Mutating a nanobody against a PqqD family protein

The starting design is a 114-residue nanobody with no well-defined position on its target, a PqqD family protein from Pseudomonadota (the sequence used may be a single domain of it). All structures and binding outcomes here come from computation, and none has been measured.

Target sequence: MEQLFRRSGDIFAAPLDESVLLLNAETGRYHGLNGVAARIWEMLEQPVGEAELVSGLVAEFDVTPEECRREVSAFLTHLRDRGLLSAE

Starting nanobody: QVQLVESGGGLVQVGGSLRLSCVVSGSVSSKYTIGWYRQAPGKRREMVADITSDGFMTYAGSVKGRFTISRDNAKKTSYLQMNNVKPEDTGVYYCRLESGNDYWGQGTQVTVSS

The two are predicted to dock like this:
């Protein structure tokens, strides 16, 4: 059974030139996302598993599935550590 | 052994600008998060900004729109561009590298004067 990842409920997004700027209202911190990171955040609008994230990104970007899995896993960890993913 | 050296600190007038640099030396992969923290007299060390190897940037709310973090992986260097500085930005600024282990530099003093 695959774990699903979902956004924290207190995150607001705004476009910033070629990036996405996230505000975490609970922590008061700002996060800048670009490229693949912005795409992953977009996919997290609905709860989604790591395998689906990898599959979607491989279809859109020039990356091997193995490389993509490593990058997605690391990025999800970064999001969790910064309170951007739900604890659930 | 991994070593972090901060530079660029000093005296700056309110509203002015200053650029801090952190050079990483030693054996470390490009897969590290590097960040800037600061400690004002009588306060605990607080996060200012960090940037992951894939370019994911995080900023404290107190520096919104005024500071920009960047990194040059070829030079193993992180920069903190400080603009429109305020008196509350005064403190010792530390570079931090996270790559499985946690490394800190010795810090560089920034003093904002009116």
């Amino acid at each position: 059974m695959e774990q699903l990842f979902r956004r924290s409920g207190d995150i607001f997004a705004a476009p910033l030139d070629e990036s996405v700027l996230l505000l975490n209202a609970e922590t008061g911190r700002y996060h800048g996302l670009n490229g693949v990171a912005a795409r992953i955040w977009e996919m997290l609008e609905q709860p989604v598993g790591e395998a689906e994230l990898v599959s979607g990104l491989v279809a859109e970007f020039d990356v091997t599935p193995e490389e993509c899995r490593r990058e997605v896993s690391a990025f999800l960890t970064h999001l969790r550590d910064r309170g951007l993913l739900s604890a659930e | 052994q991994v070593q972090l050296v901060e530079s660029g600190g000093g005296l700056v007038q309110v509203g002015g600008s200053l650029r801090l640099s952190c050079v990483v030396s030693g054996s470390v992969s490009s897969k590290y998060t590097i960040g800037w923290y600061r400690q004002a007299p009588g306060k605990r060390r607080e996060m200012v900004a960090d940037i992951t190897s894939d370019g994911f940037m995080t900023y404290a709310g107190s520096v919104k729109g005024r500071f920009t973090i960047s990194r040059d992986n070829a030079k193993k260097t992180s920069y903190l561009q400080m603009n429109n500085v305020k008196p509350e930005d005064t403190g010792v600024y530390y570079c931090r590298l996270e790559s499985g282990n946690d490394y800190w530099g010795q810090g560089t003093q920034v003093t904002v004067s009116s």

Residues are numbered sequentially along each chain, without an antibody numbering scheme. Every mutation is in the binder, and each round starts from the best design so far.

Round 1. M57F, in CDR2, leaves computed binding about level with the starting design. A flexible hydrophobic side chain becomes an aromatic ring, but the binder's placement is uncertain with either, so there are no contacts to compare. M57 stays.

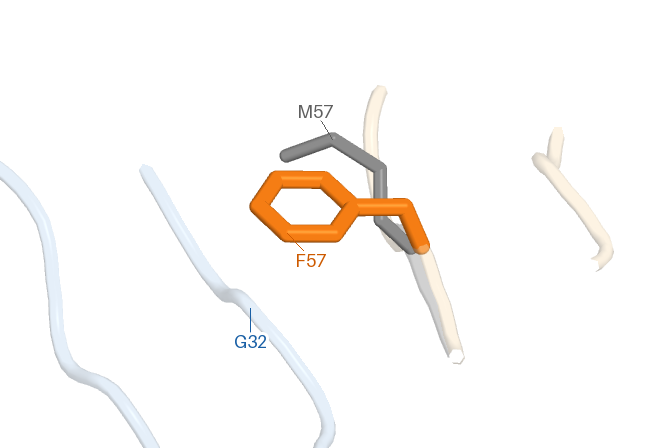
Binder mutation M57F near target G32, with the old side chain in gray, the new one in orange and the target in blue. In every panel, a dashed line is a polar contact in that particular model; the description keeps to bonds found in a majority of the models.

Round 2. With D50Y, M57Y and T58F, all in CDR2, the variant scores below the starting design. Three aromatic rings replace an acid, a thioether and a small hydroxyl-bearing side chain. No clear binding mode emerges, so the loss cannot be traced to any one of them.

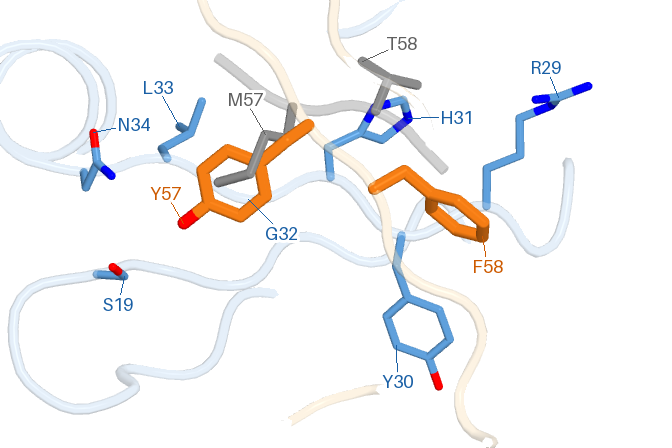
M57Y and T58F with target S19 and the stretch from R29 to N34.

Round 3. The CDR2 combination D50Y, G55H and F56Y is computed to be unfavorable. It removes a negative charge, gives a glycine position a side chain and adds a hydroxyl to a phenyl ring. The complex remains too uncertain for contacts to explain the result.

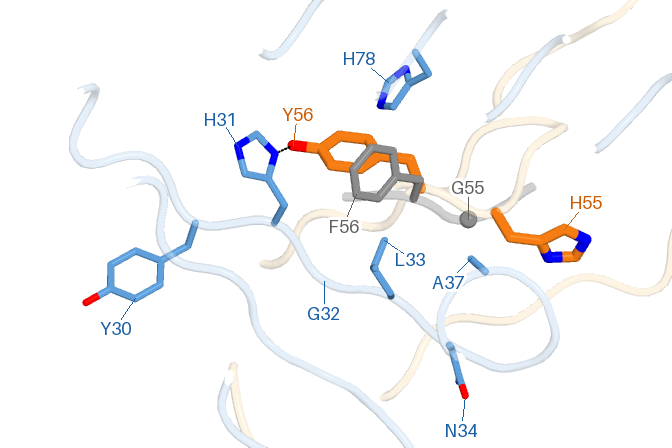
F56Y and G55H with target residues including H31, L33, N34 and H78.

Round 4. D50E and Y59Q are made in CDR2, and predicted affinity falls. The first lengthens an acid by one carbon, and the second trades an aromatic ring for an amide. Again there is no dependable interface to interpret, and the starting design remains the best design so far.

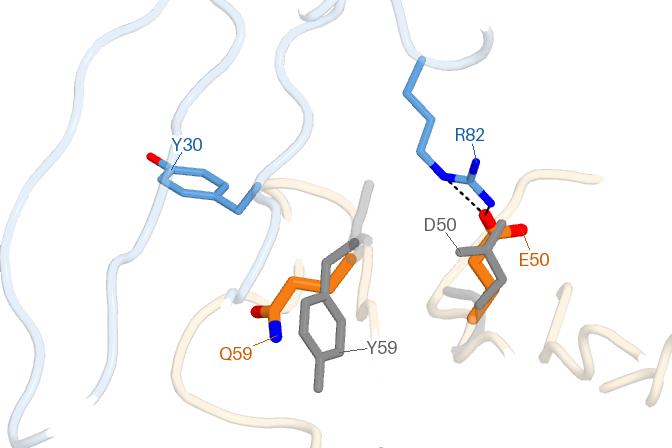
Y59Q and D50E with target Y30 and R82.

Round 5. G55L and Y59I in CDR2 are combined with G100K in CDR3, and computed binding goes up sharply. The nanobody now takes a definite position, with CDR2 lying against a target strand and the helix that carries target H78 and R82. Binder I59 makes a backbone-to-backbone hydrogen bond with target Y30, as neighboring strands do in a sheet. Binder L55 only grazes target G32, and binder K100 has no lasting contact.

These sparse contacts do not explain so large a gain. Replacing a glycine may restrict a loop to a useful shape, but no single mutation can be credited. All three are carried forward.

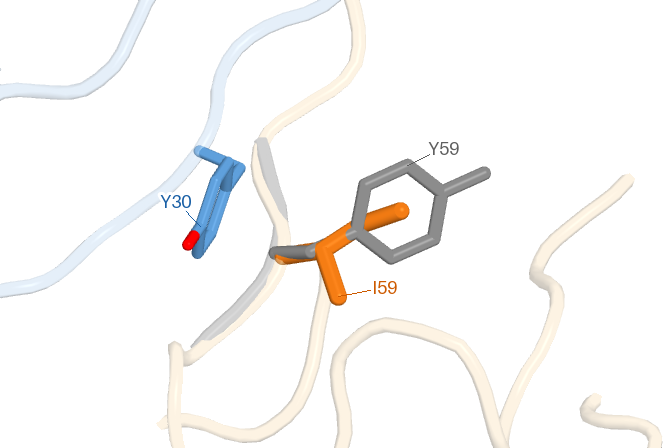
Y59I beside target Y30.

Round 6. K31Y and T33I in CDR1, together with D50P, have a strongly negative predicted effect. In the best design so far, binder K31 forms a salt bridge with target E71, binder D50 forms another with target R82, and binder T33 lightly touches target H78 and R82. The variant lacks both bridging charges and no longer docks reliably. The missing bridges are a likely cause, although proline may also distort the binder's backbone.

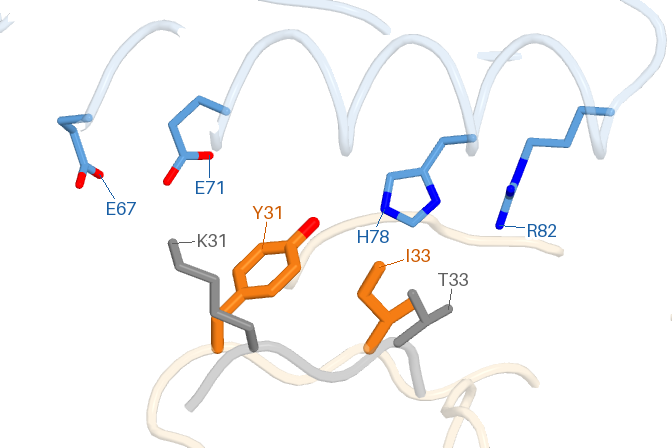
K31Y and T33I, with the variant laid onto the earlier design's pose, near target E67, E71, H78 and R82.

Round 7. L55G and I59Y restore two starting residues while N101D alters CDR3, and predicted affinity falls. Binder Y59 keeps the backbone hydrogen bond to target Y30 and also packs against it. Binder G55 brushes target G32 and N34, and position 101 makes no steady contact in either form. Elsewhere, framework K64 of the binder loses its packing against target L21. That loss, or the flexibility of glycine, may outweigh the added packing, and the round 5 design is kept.

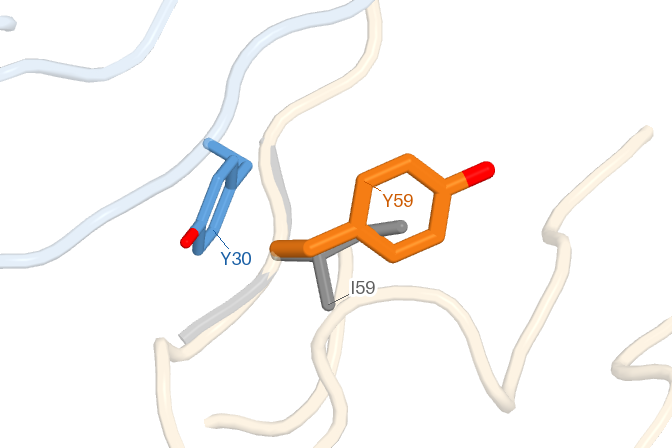
I59Y beside target Y30.

Round 8. D50E alone scores far below the best design so far. Binder D50 pairs with target R82, whereas with glutamate the whole placement becomes uncertain. Since the charge is the same, the likely problem is geometry: one extra methylene may carry the carboxylate out of position or crowd its neighbors. Even a conservative mutation can upset a modelled interface.

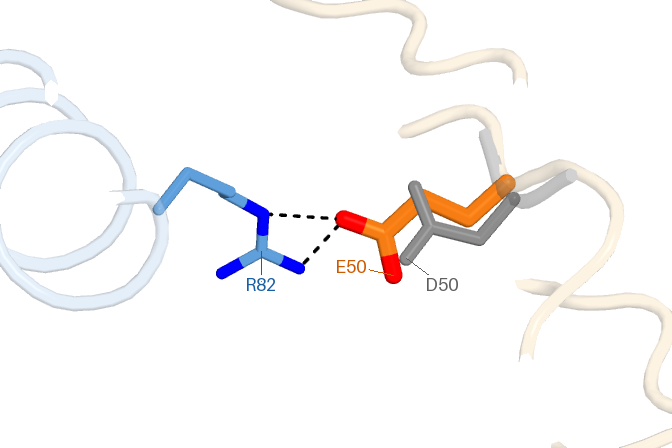
D50E beside target R82.

Round 9. When D50E is joined by D54R and L55H in CDR2, computed binding goes down steeply. Binder D54 lies close to the like-charged target E71, so arginine could in principle turn repulsion into attraction, and binder L55 has only a faint contact to lose. Yet the variant has no settled binding mode. D50E suffices to cause this, so the round says little about the other two mutations.

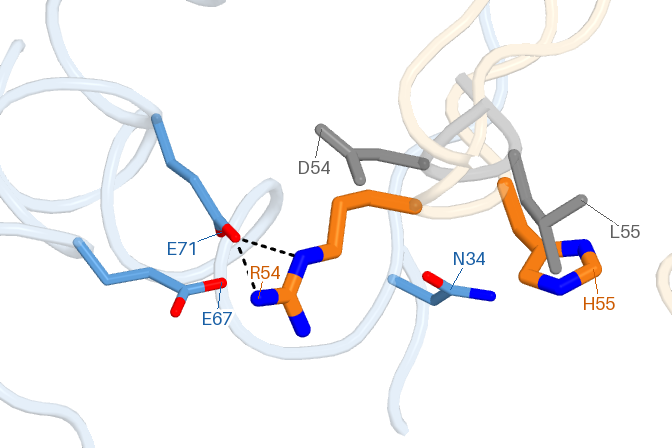
D54R and L55H with target N34, E67 and E71.

Round 10. L55V, F56Q and I59R together are computed to be highly unfavorable. Binder F56 had been lodged between strand and helix, against target H31, L33, F75, H78, L79 and R82, and the variant cannot be placed with any certainty. Polar glutamine is probably a poor match for this largely hydrophobic pocket, though the mutations at 55 and 59 may contribute.

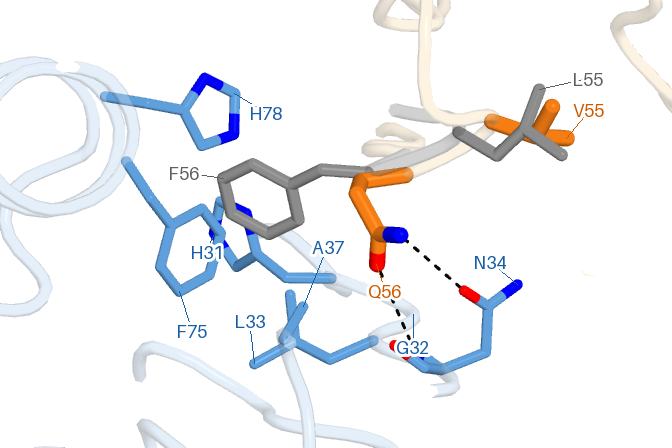
F56Q and L55V with target residues including H31, L33, F75 and H78.

Round 11. With F56L alone, predicted affinity rises greatly. Leucine still packs against target L33, F75, H78 and R82, while giving up H31 and L79. Nearby, binder D54 is no longer close to the negative charge of target E71, and now rests on target F75 and hydrogen-bonds to H78. A smaller side chain that remains hydrophobic seems to let the loop seat better on the helix, even though it touches fewer residues itself. F56L is carried forward.

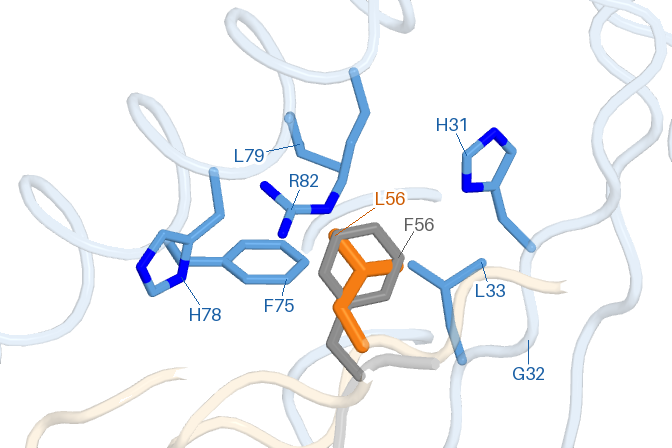
F56L among target H31, G32, L33, F75, H78, L79 and R82.

Round 12. The predicted effect of T33V with L55F is negative. Binder V33 skims target H78 and R82 just as threonine does. Binder F55 keeps leucine's slight contact with target G32 but loses the one with N34. Neither mutation gains real packing, and these small differences do not clearly account for the decline.

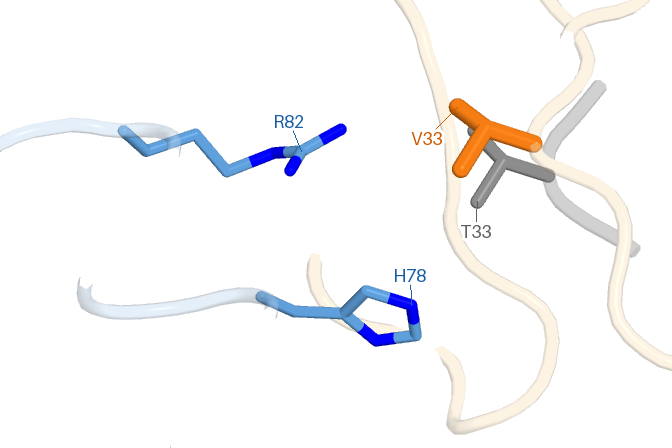
T33V near target H78 and R82.

Round 13. T52V, L55K and I59L, all in CDR2, leave predicted affinity essentially unchanged. Binder V52 packs against target H78 as threonine does, and binder L59 retains the backbone bond to target Y30. Binder K55 gains a backbone hydrogen bond with target N34, but binder D54 loses its contacts with target F75 and H78, and binder L56 also comes away from H78. A gain near the strand may be offsetting losses on the helix. The round 11 design stays.

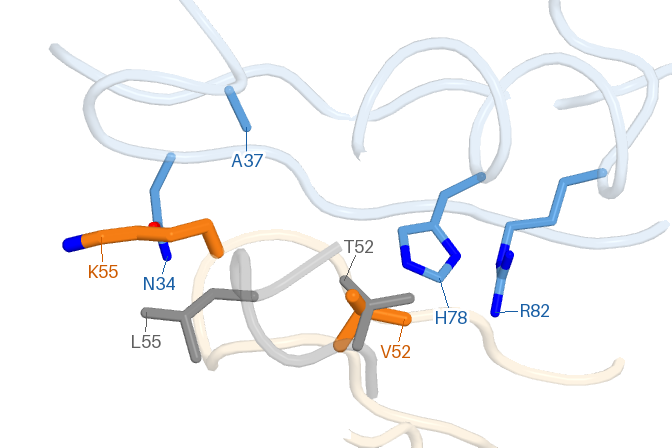
L55K and T52V with target N34, A37, H78 and R82.

Round 14. The variant with D54Y and I59G scores far below the best design so far. Binder Y54 spreads over target E71, A74, F75 and H78, and hydrogen-bonds to E71 where aspartate bonded to H78. Binder G59 keeps the backbone bond to target Y30, against which binder M57 now packs. The richer contacts do not explain the result. Possibly the bond to H78 matters more than the new packing, or glycine loosens the binder's strand.

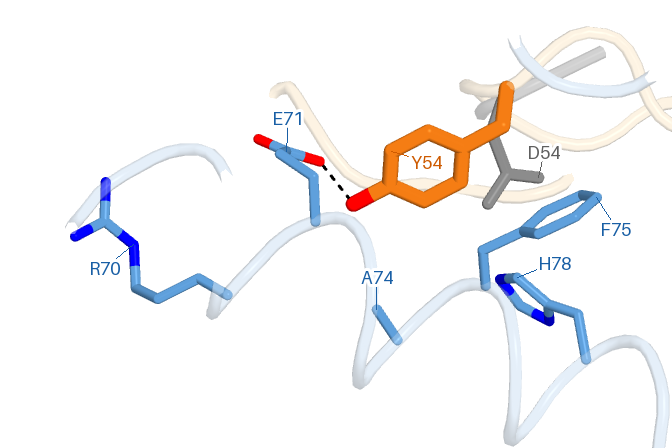
D54Y with target R70, E71, A74, F75 and H78.

Round 15. T58Y is made on its own, and computed binding goes down by a wide margin. Binder T58 fits against target R29 and H31 while hydrogen-bonding to H31 and R82, thereby linking strand and helix. With tyrosine, the nanobody loses its defined position. Tyrosine also has a hydroxyl, but holds it at the far end of a large ring that probably cannot fit this space or make the same bonds.

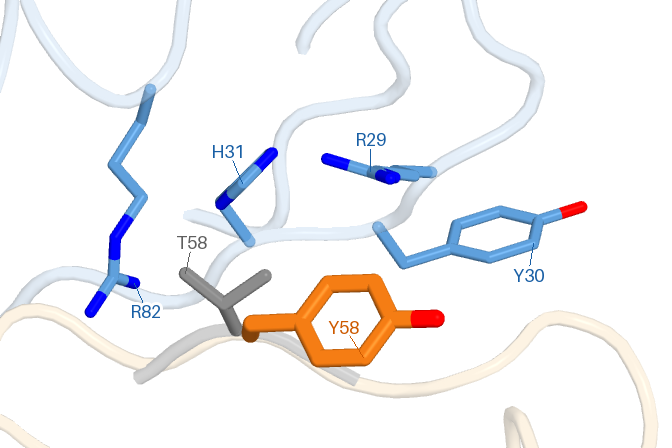
T58Y with target R29, Y30, H31 and R82.

Round 16. Pairing D54T with I59Y is computed to be favorable. Binder T54 keeps the hydrogen bond to target H78 and extends its packing from F75 to A74 and H78. Binder Y59 adds packing against target Y30 to the backbone bond. In addition, binder T52 gains a hydrogen bond to target H78, and binder L56 exchanges target F75 for L84.

Threonine plausibly suits this partly nonpolar helix face because it offers both a methyl and a hydroxyl without a charge. I59Y also appears in the unfavorable round 7, however, and neither mutation is tested alone, so the gain belongs to the pair. Both are kept.

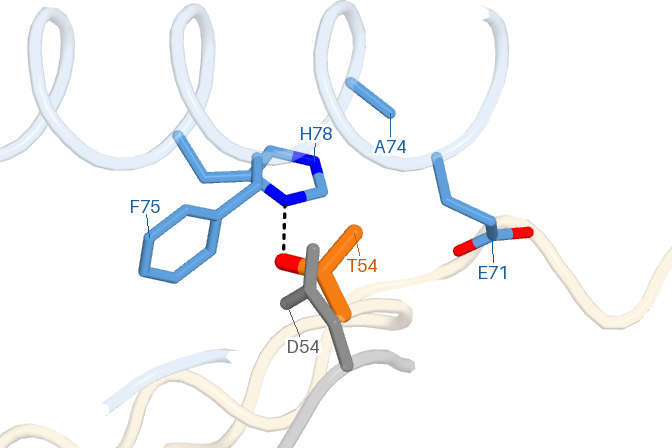
D54T with target E71, A74, F75 and H78.

The round 16 design is the best overall. It scores far above the start and has a confidently predicted interface. Its net mutations are D54T, G55L, F56L and G100K, with position 59 back at its original tyrosine.

Final nanobody: QVQLVESGGGLVQVGGSLRLSCVVSGSVSSKYTIGWYRQAPGKRREMVADITSTLLMTYAGSVKGRFTISRDNAKKTSYLQMNNVKPEDTGVYYCRLESKNDYWGQGTQVTVSS

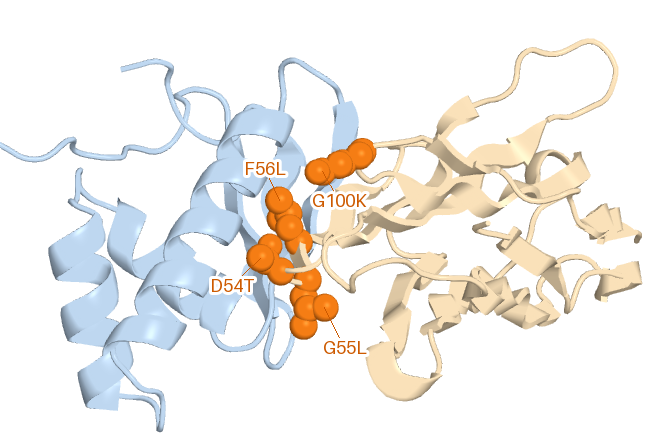
The whole final complex, with the target in pale blue, the binder in pale orange and side chains that differ from the start as orange spheres.

Against this target, the predictions favor a CDR2 that pairs with the strand while gripping the adjacent helix. On the strand side, binder M57 and Y59 make backbone hydrogen bonds with target G32 and Y30, respectively. The binder's framework adds M47 against target R29 and K64 against target Y30. The backbone bond at 59 survives several side chains, and tyrosine adds packing to it.

Toward the helix, the predictions favor aspartate at binder position 50 for the salt bridge to target R82, and threonine at 58 for hydrogen bonds to target H31 and R82. Position 56 does best with a medium-sized hydrophobic side chain, leucine rather than phenylalanine. In the best design, threonines at 52 and 54 both pack against and hydrogen-bond to target H78.

The clearest things to avoid are a longer acid at 50 and a bulky ring at 58. Combined mutations also argue, less directly, against a polar residue at 56, a return to glycine at 55, and tyrosine at 54 together with glycine at 59. Across this site, predicted binding appears to depend more on compact side chains that fit and preserve the polar contacts than on larger ones that touch more of the target.